Student: The target is an acyl-CoA thioesterase from Alphaproteobacteria.

Target sequence: MDGAVKRQPSRADFRFFLSHRVRYVELDTQGIVFNAHYLTWYDEAVSDYIRAAGWAYQDEVKASGADFHVVRGLVEYKVAIGRKAEIEIGARCTRIGRSSVTFQPAVFPAGGDTLLATGEIVWVLTDQATRRPIPVPDKLRSMLSVFEGMDFSAAP

Starting minibinder: SRRIRLRAAGLDIELELTPDGNYRVVDARATDRYGEELEIPEPPQVRAKDGRLTRLEIVNEQYLRQ

Folding the sequences together gives this model.
Amino acid sequence: MDGAVKRQPSRADFRFFLSHRVRYVELDTQGIVFNAHYLTWYDEAVSDYIRAAGWAYQDEVKASGADFHVVRGLVEYKVAIGRKAEIEIGARCTRIGRSSVTFQPAVFPAGGDTLLATGEIVWVLTDQATRRPIPVPDKLRSMLSVFEGMDFSAAP
Amino acid sequence: SRRIRLRAAGLDIELELTPDGNYRVVDARATDRYGEELEIPEPPQVRAKDGRLTRLEIVNEQYLRQ
């Protein structure tokens, strides 16, 4: 389902950012951010994004007995990130399938437009007891549609 | 041959540097946020240039096929 979503996002495509100052423990021996940490940044950014969009995550898990699981993590490394860098991780929802939510993260310098990294995170909503996918609720579709100014109201 | 290990977000991937400056996956394990081991039916996909990763992709198609 390769819709109108851009392959290389620009800063202007995002309305949510997580600010992050690169920490010493995140660096490899050459002073460059170790590649595994990007997935941690992405996970934090999409989690903060969905809460900023209004989703009461913990309450919804308790009420439904269903939770999201990451089924795809993609990182595309564009520009190496060094010590003491101040960065922003943009996150946005680009698609909602029947049981899935697709996010596009993107890393920029704080206040800058250079794309340092991007990728894709796909969540699938699953019943915690059965481990089977279930449909994304209409409430979440509506909430993300409003936040992004897009129409996610119908499952493909 | 040189090996690196990527450990984050429930992933534990061991990569080996190939002579052409790329990596191959030697081992991959994953757990979900509840501590349960996930099946990884396909190895993680990696690309590198000059010994630095340019792309990392992990897919668990079990959930996507349901």
């Amino acid at each position: 389902m390769d819709g109108a979503v851009k392959r290389q996002p620009s800063r202007a495509d995002f309305r949510f950012f997580l600010s992050h100052r690169v920490r010493y423990v995140e660096l490899d021996t050459q002073g460059i951010v170790f590649n595994a940490h990007y997935l941690t940044w992405y996970d934090e950014a999409v989690s903060d994004y969905i809460r900023a969009a209004g989703w009461a995550y913990q309450d919804e898990v308790k009420a439904s007995g269903a939770d999201f699981h990451v089924v795809r993590g993609l990182v595309e490394y564009k520009v190496a990130i060094g010590r003491k860098a101040e960065i922003e991780i943009g996150a946005r929802c680009t698609r909602i399938g029947r049981s899935s939510v697709t996010f596009q993260p993107a890393v920029f310098p704080a206040g800058g437009d250079t794309l340092l990294a991007t990728g894709e995170i796909v969540w699938v909503l699953t019943d915690q007891a059965t481990r089977r996918p279930i449909p994304v609720p209409d409430k979440l579709r509506s909430m993300l549609s409003v936040f992004e100014g897009m129409d996610f109201s119908a499952a493909p | 041959s040189r090996r690196i290990r990527l450990r984050a977000a429930g992933l534990d991937i061991e990569l080996e540097l190939t002579p052409d400056g790329n990596y191959r996956v030697v081992d991959a394990r994953a757990t979900d946020r509840y501590g349960e081991e996930l099946e990884i039916p396909e190895p993680p996909q990696v690309r590198a240039k000059d010994g630095r990763l340019t792309r990392l992709e992990i897919v668990n198609e079990q959930y996507l096929r349901q």

Tutor: All structures and binding effects here are computed predictions that await experimental testing.

Student: What does p.Asn60Ala do to the binder?

Tutor: Binder Asn60, in strand 5, rests against target Val71 and hydrogen-bonds to it, backbone to backbone. The mutant is a far poorer predicted binder and is dropped. It has no reliable placement on the target. Alanine can make the same backbone bond, so the cause is unclear.

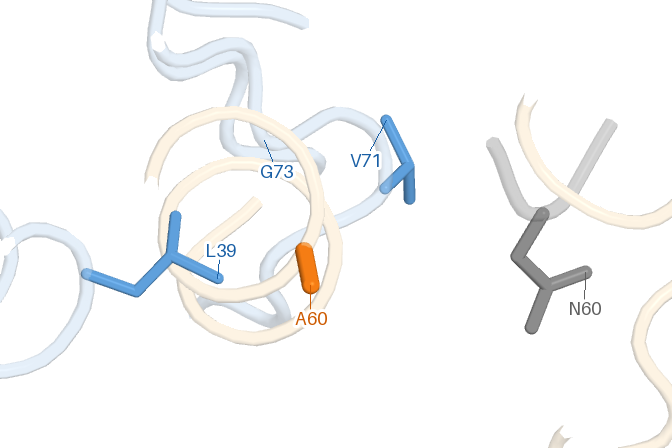
Binder p.Asn60Ala is overlaid on the earlier pose, old side chain gray and new orange, with target Leu39, Val71 and Gly73 in blue. In every panel, a dashed line is a polar contact in that particular model; some don't hold up in repeat predictions, and the text doesn't count them.

Student: What about p.Ile4Leu + p.Ile58Val + p.Val59Thr?

Tutor: Binder Ile4 has no stable contact, Ile58 pairs with target Gly73's backbone, and Val59 leans on target Arg72. Predicted binding is about the same, so the start remains the current lead. Binder Val58 keeps the pairing, which may explain the tolerance, while Thr59 only grazes target Val71 and Arg72.

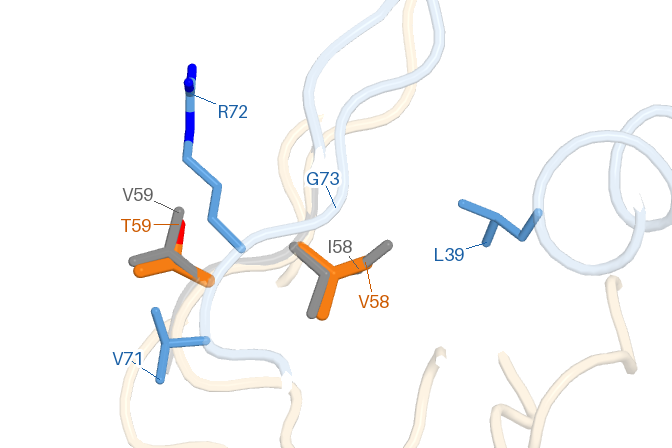
Binder p.Ile58Val + p.Val59Thr appears beside target Val71, Arg72 and Gly73.

Student: And p.Arg7Met + p.Tyr34Leu + p.Tyr63Gln?

Tutor: Binder Arg7 brushes target Ala36, and Tyr34 hydrogen-bonds to target Asp67 and Gln128. The binder's helical Tyr63 covers target Val71, Val124 and Thr126 and bonds to target Arg131. This is a poorer predicted binder. Binder Leu34 touches target Gln128 without bonding, and Gln63 hardly reaches target Val71. Lost aromatic packing may contribute, though no substitution is isolated.

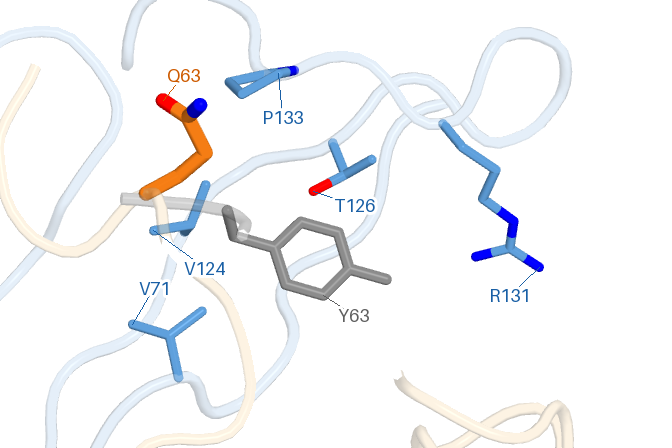
Binder p.Tyr63Gln is shown with target Val71, Val124, Thr126 and Arg131.

Student: How does p.Tyr63Trp fare?

Tutor: It replaces that same tyrosine over target Val71, gives a comparable predicted binder, and is not kept. Binder Trp63 lies against target His69 instead, suggesting that a large ring can find alternative packing.

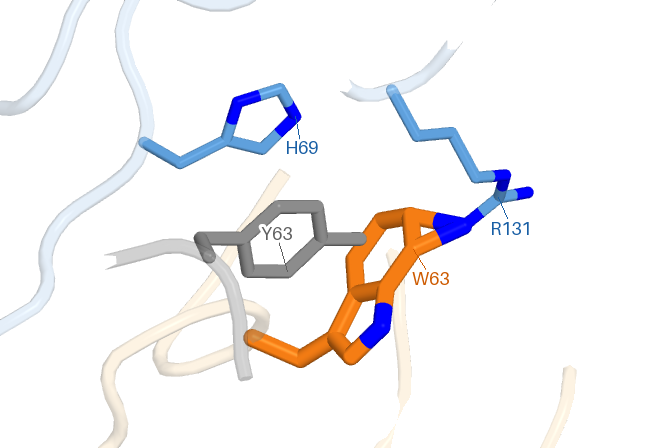
Binder p.Tyr63Trp appears near target His69 and Arg131, with the old binder overlaid on the new pose.

Student: And p.Gln62Ala?

Tutor: Binder Gln62, in the helix, makes no lasting target contact. Predicted binding is essentially unchanged, and the current lead stays. Alanine makes none either, which probably explains the indifference.

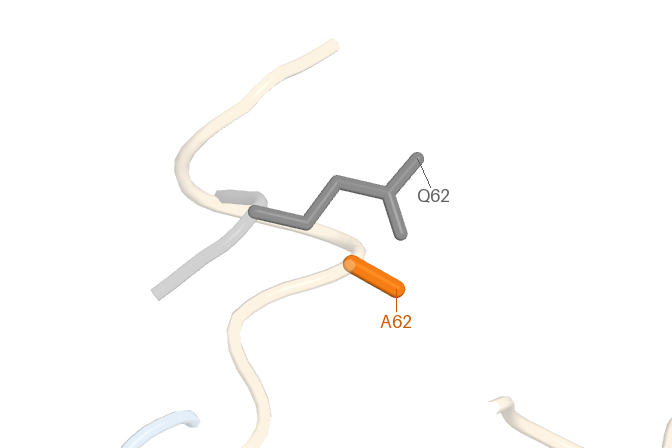
Binder p.Gln62Ala has no target residue near enough to draw.

Student: What happens with p.Leu53Met + p.Glu57Tyr + p.Gln66Met?

Tutor: Binder Leu53 touches target Asn35 and Tyr77, Glu57 forms a salt bridge with target Arg72, and Gln66 meets target Pro133. The result is a much poorer predicted binder, with no dependable pose. Losing the bridge or leucine's branched shape could be responsible.

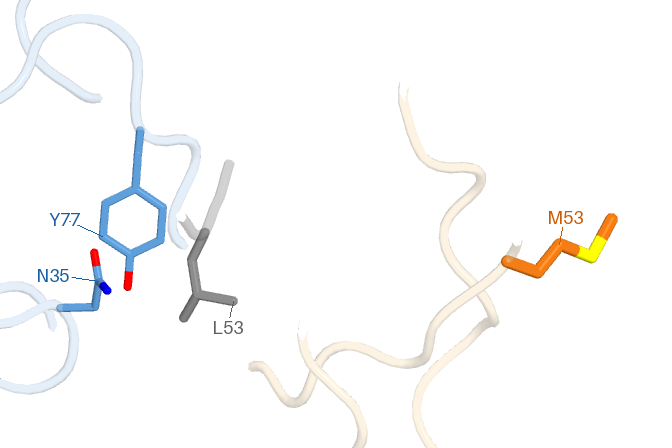
Binder p.Leu53Met is overlaid on the earlier pose beside target Asn35 and Tyr77.

Student: What about p.Leu11Phe + p.Glu36Asn + p.Asn60Ala?

Tutor: Binder Leu11, in strand 2, grazes target Leu39, loop residue Glu36 has no steady partner, and Asn60 pairs with target Val71. This far better predicted binder becomes the current lead. Binder Phe11 settles against target Val70, Asn36 meets target Arg131, and Ala60 keeps the backbone bond. Binder Ala8 shifts to target Leu39, and Ala9 gains target Asp43.

The larger ring may bury more nonpolar surface. Since p.Asn60Ala alone is harmful, one or both companions apparently change its effect.

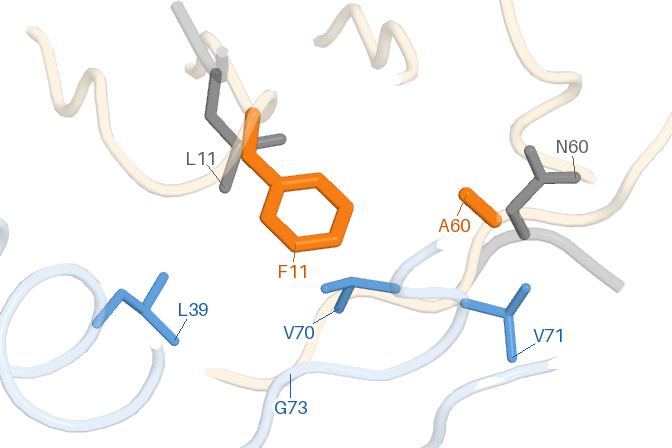
Binder p.Leu11Phe + p.Asn60Ala is shown with target Leu39, Val70 and Val71.

Student: From there, what does p.Arg33Met + p.Arg55Val + p.Gln66Tyr do?

Tutor: Binder Arg33 and Arg55 form salt bridges with target Asp67 and Glu76 respectively, while binder Gln66 now has no stable contact. Predicted binding is far poorer, with no trustworthy pose. Removing both bridges plausibly outweighs any relief of repulsion between binder Arg55 and target Arg72.

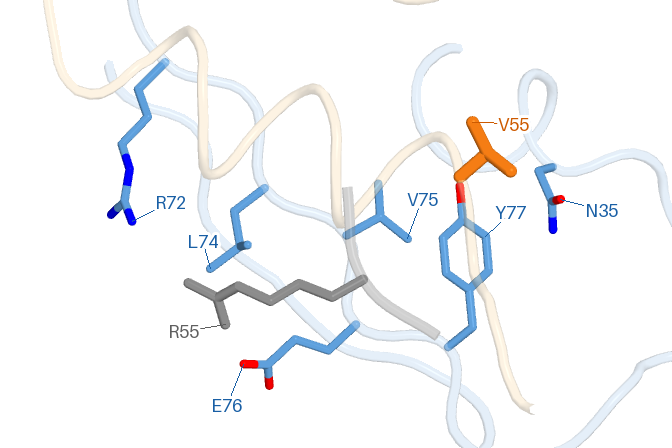
Binder p.Arg55Val is overlaid on the earlier pose near target Arg72, Leu74 and Glu76.

Student: And p.Arg52Asn?

Tutor: Binder Arg52, in strand 5, hydrogen-bonds to target Gln30 and lies along target Ile32. This substitution alone makes a far poorer predicted binder that cannot be placed reliably. Asparagine is uncharged and probably too short for this target loop.

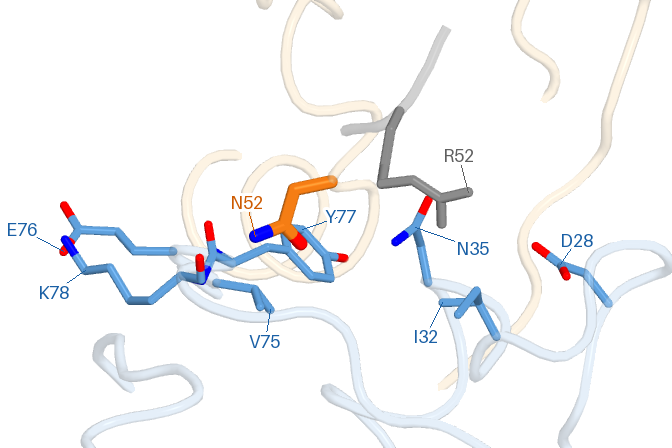
Binder p.Arg52Asn is overlaid on the earlier pose near target Asp28 and Ile32.

Student: How about p.Asn36Gln + p.Leu38Tyr + p.Ala60Tyr?

Tutor: Binder Asn36 touches target Arg131, Leu38 skims target Val70 and Arg131, and Ala60 pairs with target Val71. The mutant is a poorer predicted binder. Yet binder Gln36 keeps its contact, Tyr38 hydrogen-bonds to target His69, and Tyr60 adds packing against target Val70 and Val71. The contacts do not explain the decline.

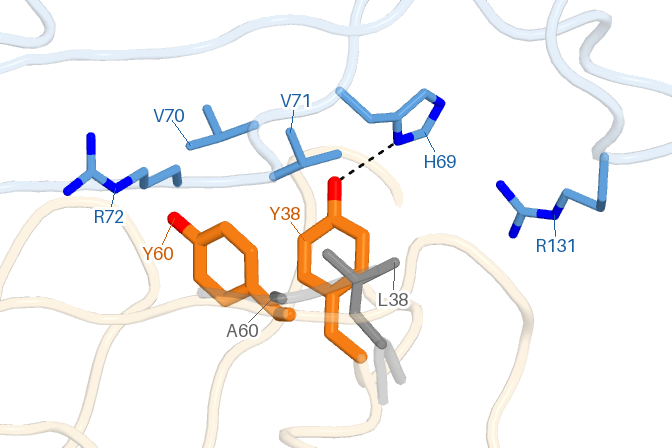
Binder p.Leu38Tyr + p.Ala60Tyr appears with target His69, Val70 and Val71.

Student: And p.Asp32His + p.Glu37Gln + p.Ile58Ala?

Tutor: Binder Asp32 touches target His69 and bridges to target Arg131, which binder Glu37 brushes. Binder Ile58 pairs with target Gly73. A far poorer predicted binder results, its position uncertain. Lost negative charge or reduced strand bulk could each matter.

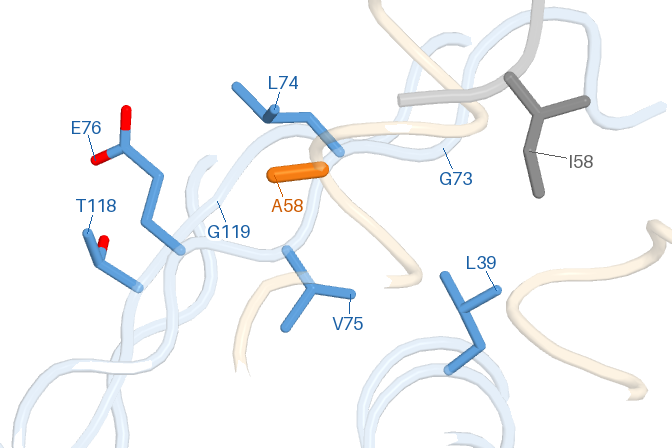
Binder p.Ile58Ala is overlaid on the earlier pose near target Leu39, Gly73 and Val75.

Student: What does p.Tyr34Arg do?

Tutor: The binder's loop residue Tyr34 hydrogen-bonds to target Asp67 and contacts target Gln128. Arginine gives a better predicted binder, which becomes the current lead. It still touches target Gln128, and binder Glu37 gains a hydrogen bond with target Arg131 involving the backbone. Binder Asp32 and Arg33 lose their salt bridges, so those seem dispensable. The benefit may come from the loop resettling, since Arg34 forms no bridge itself.

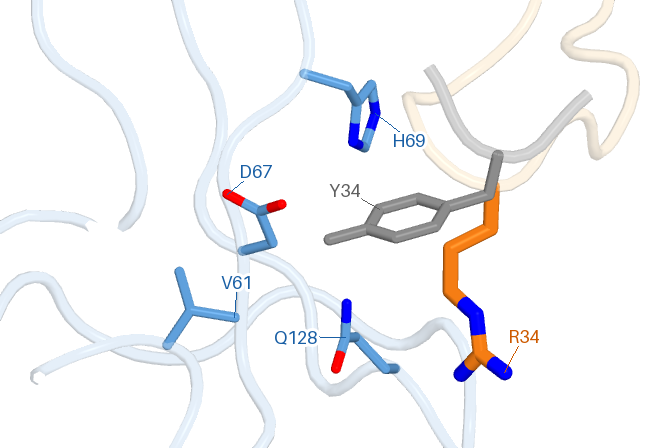
Binder p.Tyr34Arg is shown with target Asp67, His69 and Gln128.

Student: What about p.Ile58Val alone?

Tutor: Binder Ile58 pairs with target Gly73's backbone. The mutant is a far poorer predicted binder and lacks a credible pose. Isoleucine's extra carbon may support the pairing here, but valine is tolerated in the earlier combination, so any such need depends on the surrounding sequence.

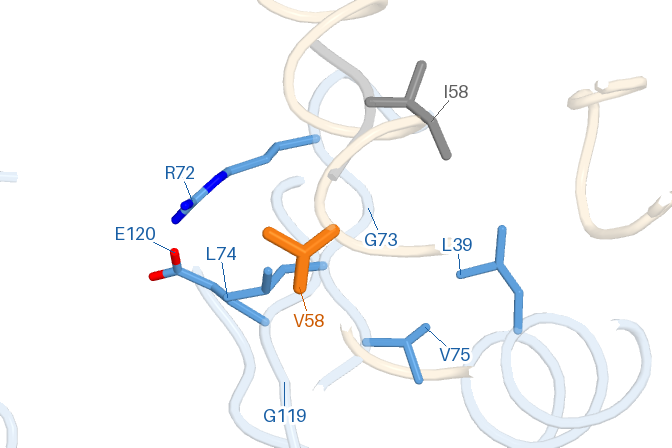
Binder p.Ile58Val is overlaid on the earlier pose beside target Leu39, Gly73 and Val75.

Student: And p.Ile4Leu + p.Val59Thr + p.Glu61Ala?

Tutor: Binder Ile4 and Glu61 lack steady contacts, and Val59 only skims target Val71 and Arg72. Predicted binding holds level, so the current lead stays. All the new side chains merely graze the target, consistent with peripheral roles.

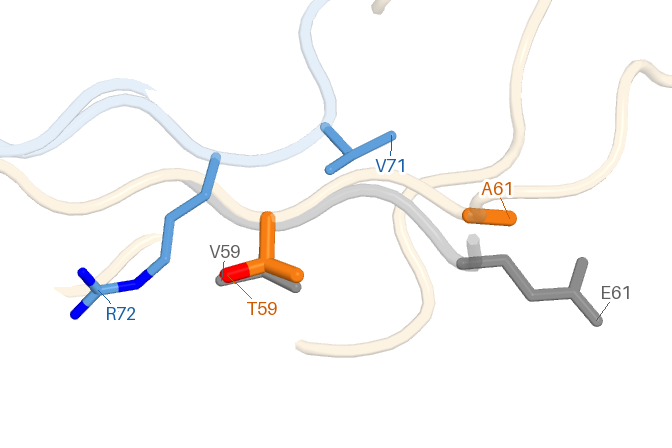
Binder p.Val59Thr + p.Glu61Ala appears beside target Val71 and Arg72.

Student: How does p.Gln45Arg + p.Ile58Val + p.Glu61Ala fare?

Tutor: Of these binder residues, only Ile58 has a steady partner, target Gly73. This is a much poorer predicted binder, with no settled placement. The valine is the likeliest cause, since it is enough on its own to damage this lead.

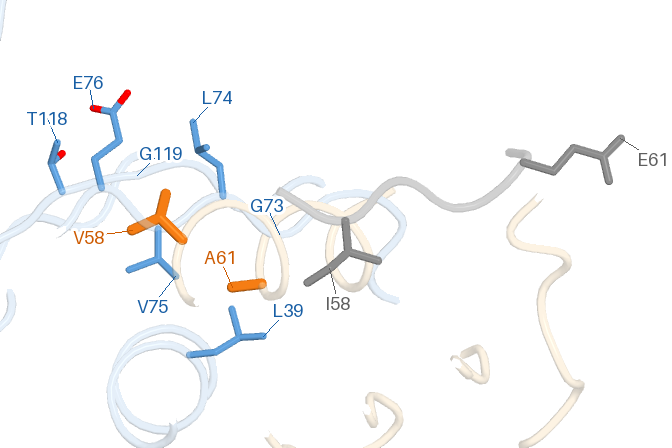
Binder p.Ile58Val + p.Glu61Ala is overlaid on the earlier pose near target Gly73, Leu74 and Val75.

Student: And p.Leu38Gln?

Tutor: Binder Leu38 now rests against target His69. Predicted binding becomes far poorer, and no reliable pose emerges. Polar glutamine may fail to supply the packing that holds this loop in place.

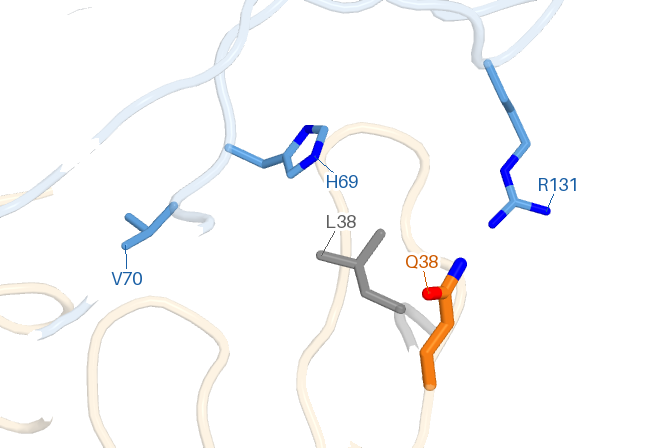
Binder p.Leu38Gln is overlaid on the earlier pose near target His69, Val70 and Arg131.

Student: What about p.Leu38Glu + p.Arg52Lys + p.Glu57Lys?

Tutor: Binder Leu38 touches target His69, Arg52 bridges to target Asp28, and Glu57 bridges to target Arg72. The combination is a far poorer predicted binder without a dependable pose. Binder Lys57 could repel target Arg72, and Glu38 could spoil the loop's packing, but the effects cannot be separated.

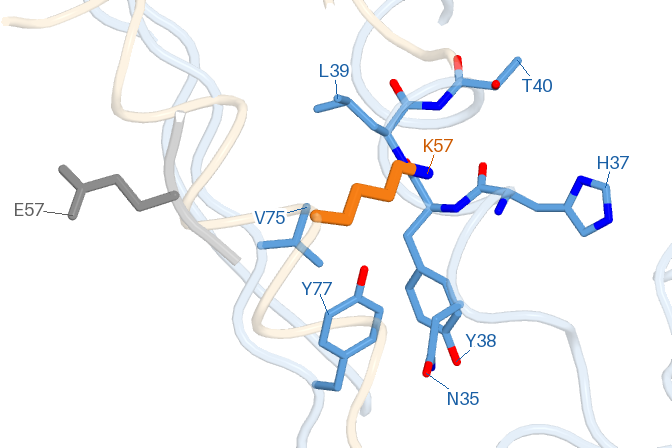
Binder p.Glu57Lys is overlaid on the earlier pose with target Asn35, Leu39, Val75 and Tyr77.

Student: Which design comes out best?

Tutor: The current lead, carrying p.Leu11Phe + p.Tyr34Arg + p.Glu36Asn + p.Asn60Ala. It is a far better predicted binder than the start, with a confidently modelled interface.

Final sequence: SRRIRLRAAGFDIELELTPDGNYRVVDARATDRRGNELEIPEPPQVRAKDGRLTRLEIVAEQYLRQ

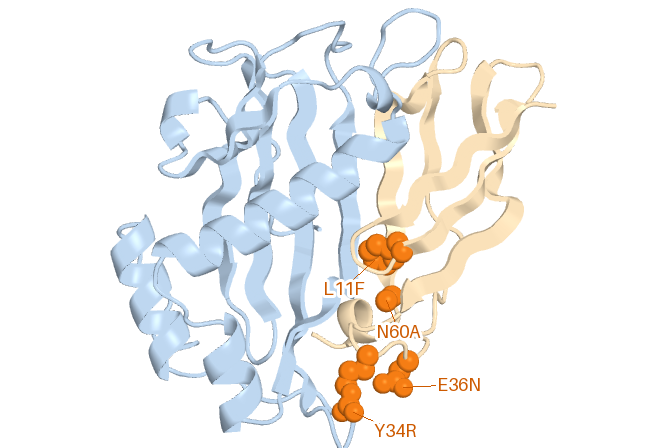
The final complex shows the target in pale blue and the binder in pale orange, with side chains that differ from the start as orange spheres.

Student: So what does this target want from a binder?

Tutor: The predictions favor a paired strand, with the backbones of binder Thr54, Leu56, Ile58 and Ala60 bonding to target Tyr77, Val75, Gly73 and Val71. Along it, they favor a long, positive Arg52 near target Asp28 and, in this design, isoleucine's full bulk at 58. Binder Arg55 and Glu57 complement target Glu76 and Arg72, and Leu53 fits against target Tyr77, though their evidence comes from combined substitutions.

Around that strand, they favor nonpolar Leu38 against target His69, Arg34 beside target Gln128, and probably an aromatic ring at binder position 63. Binder Phe11, against target Val70, is favored as a set with Asn36 and Ala60.

They argue against shortening binder residues 52 or 58, putting glutamine or glutamate at 38, disrupting the strand's charge pairs, or introducing Ala60 alone. A substitution tolerated in one sequence may be costly in another.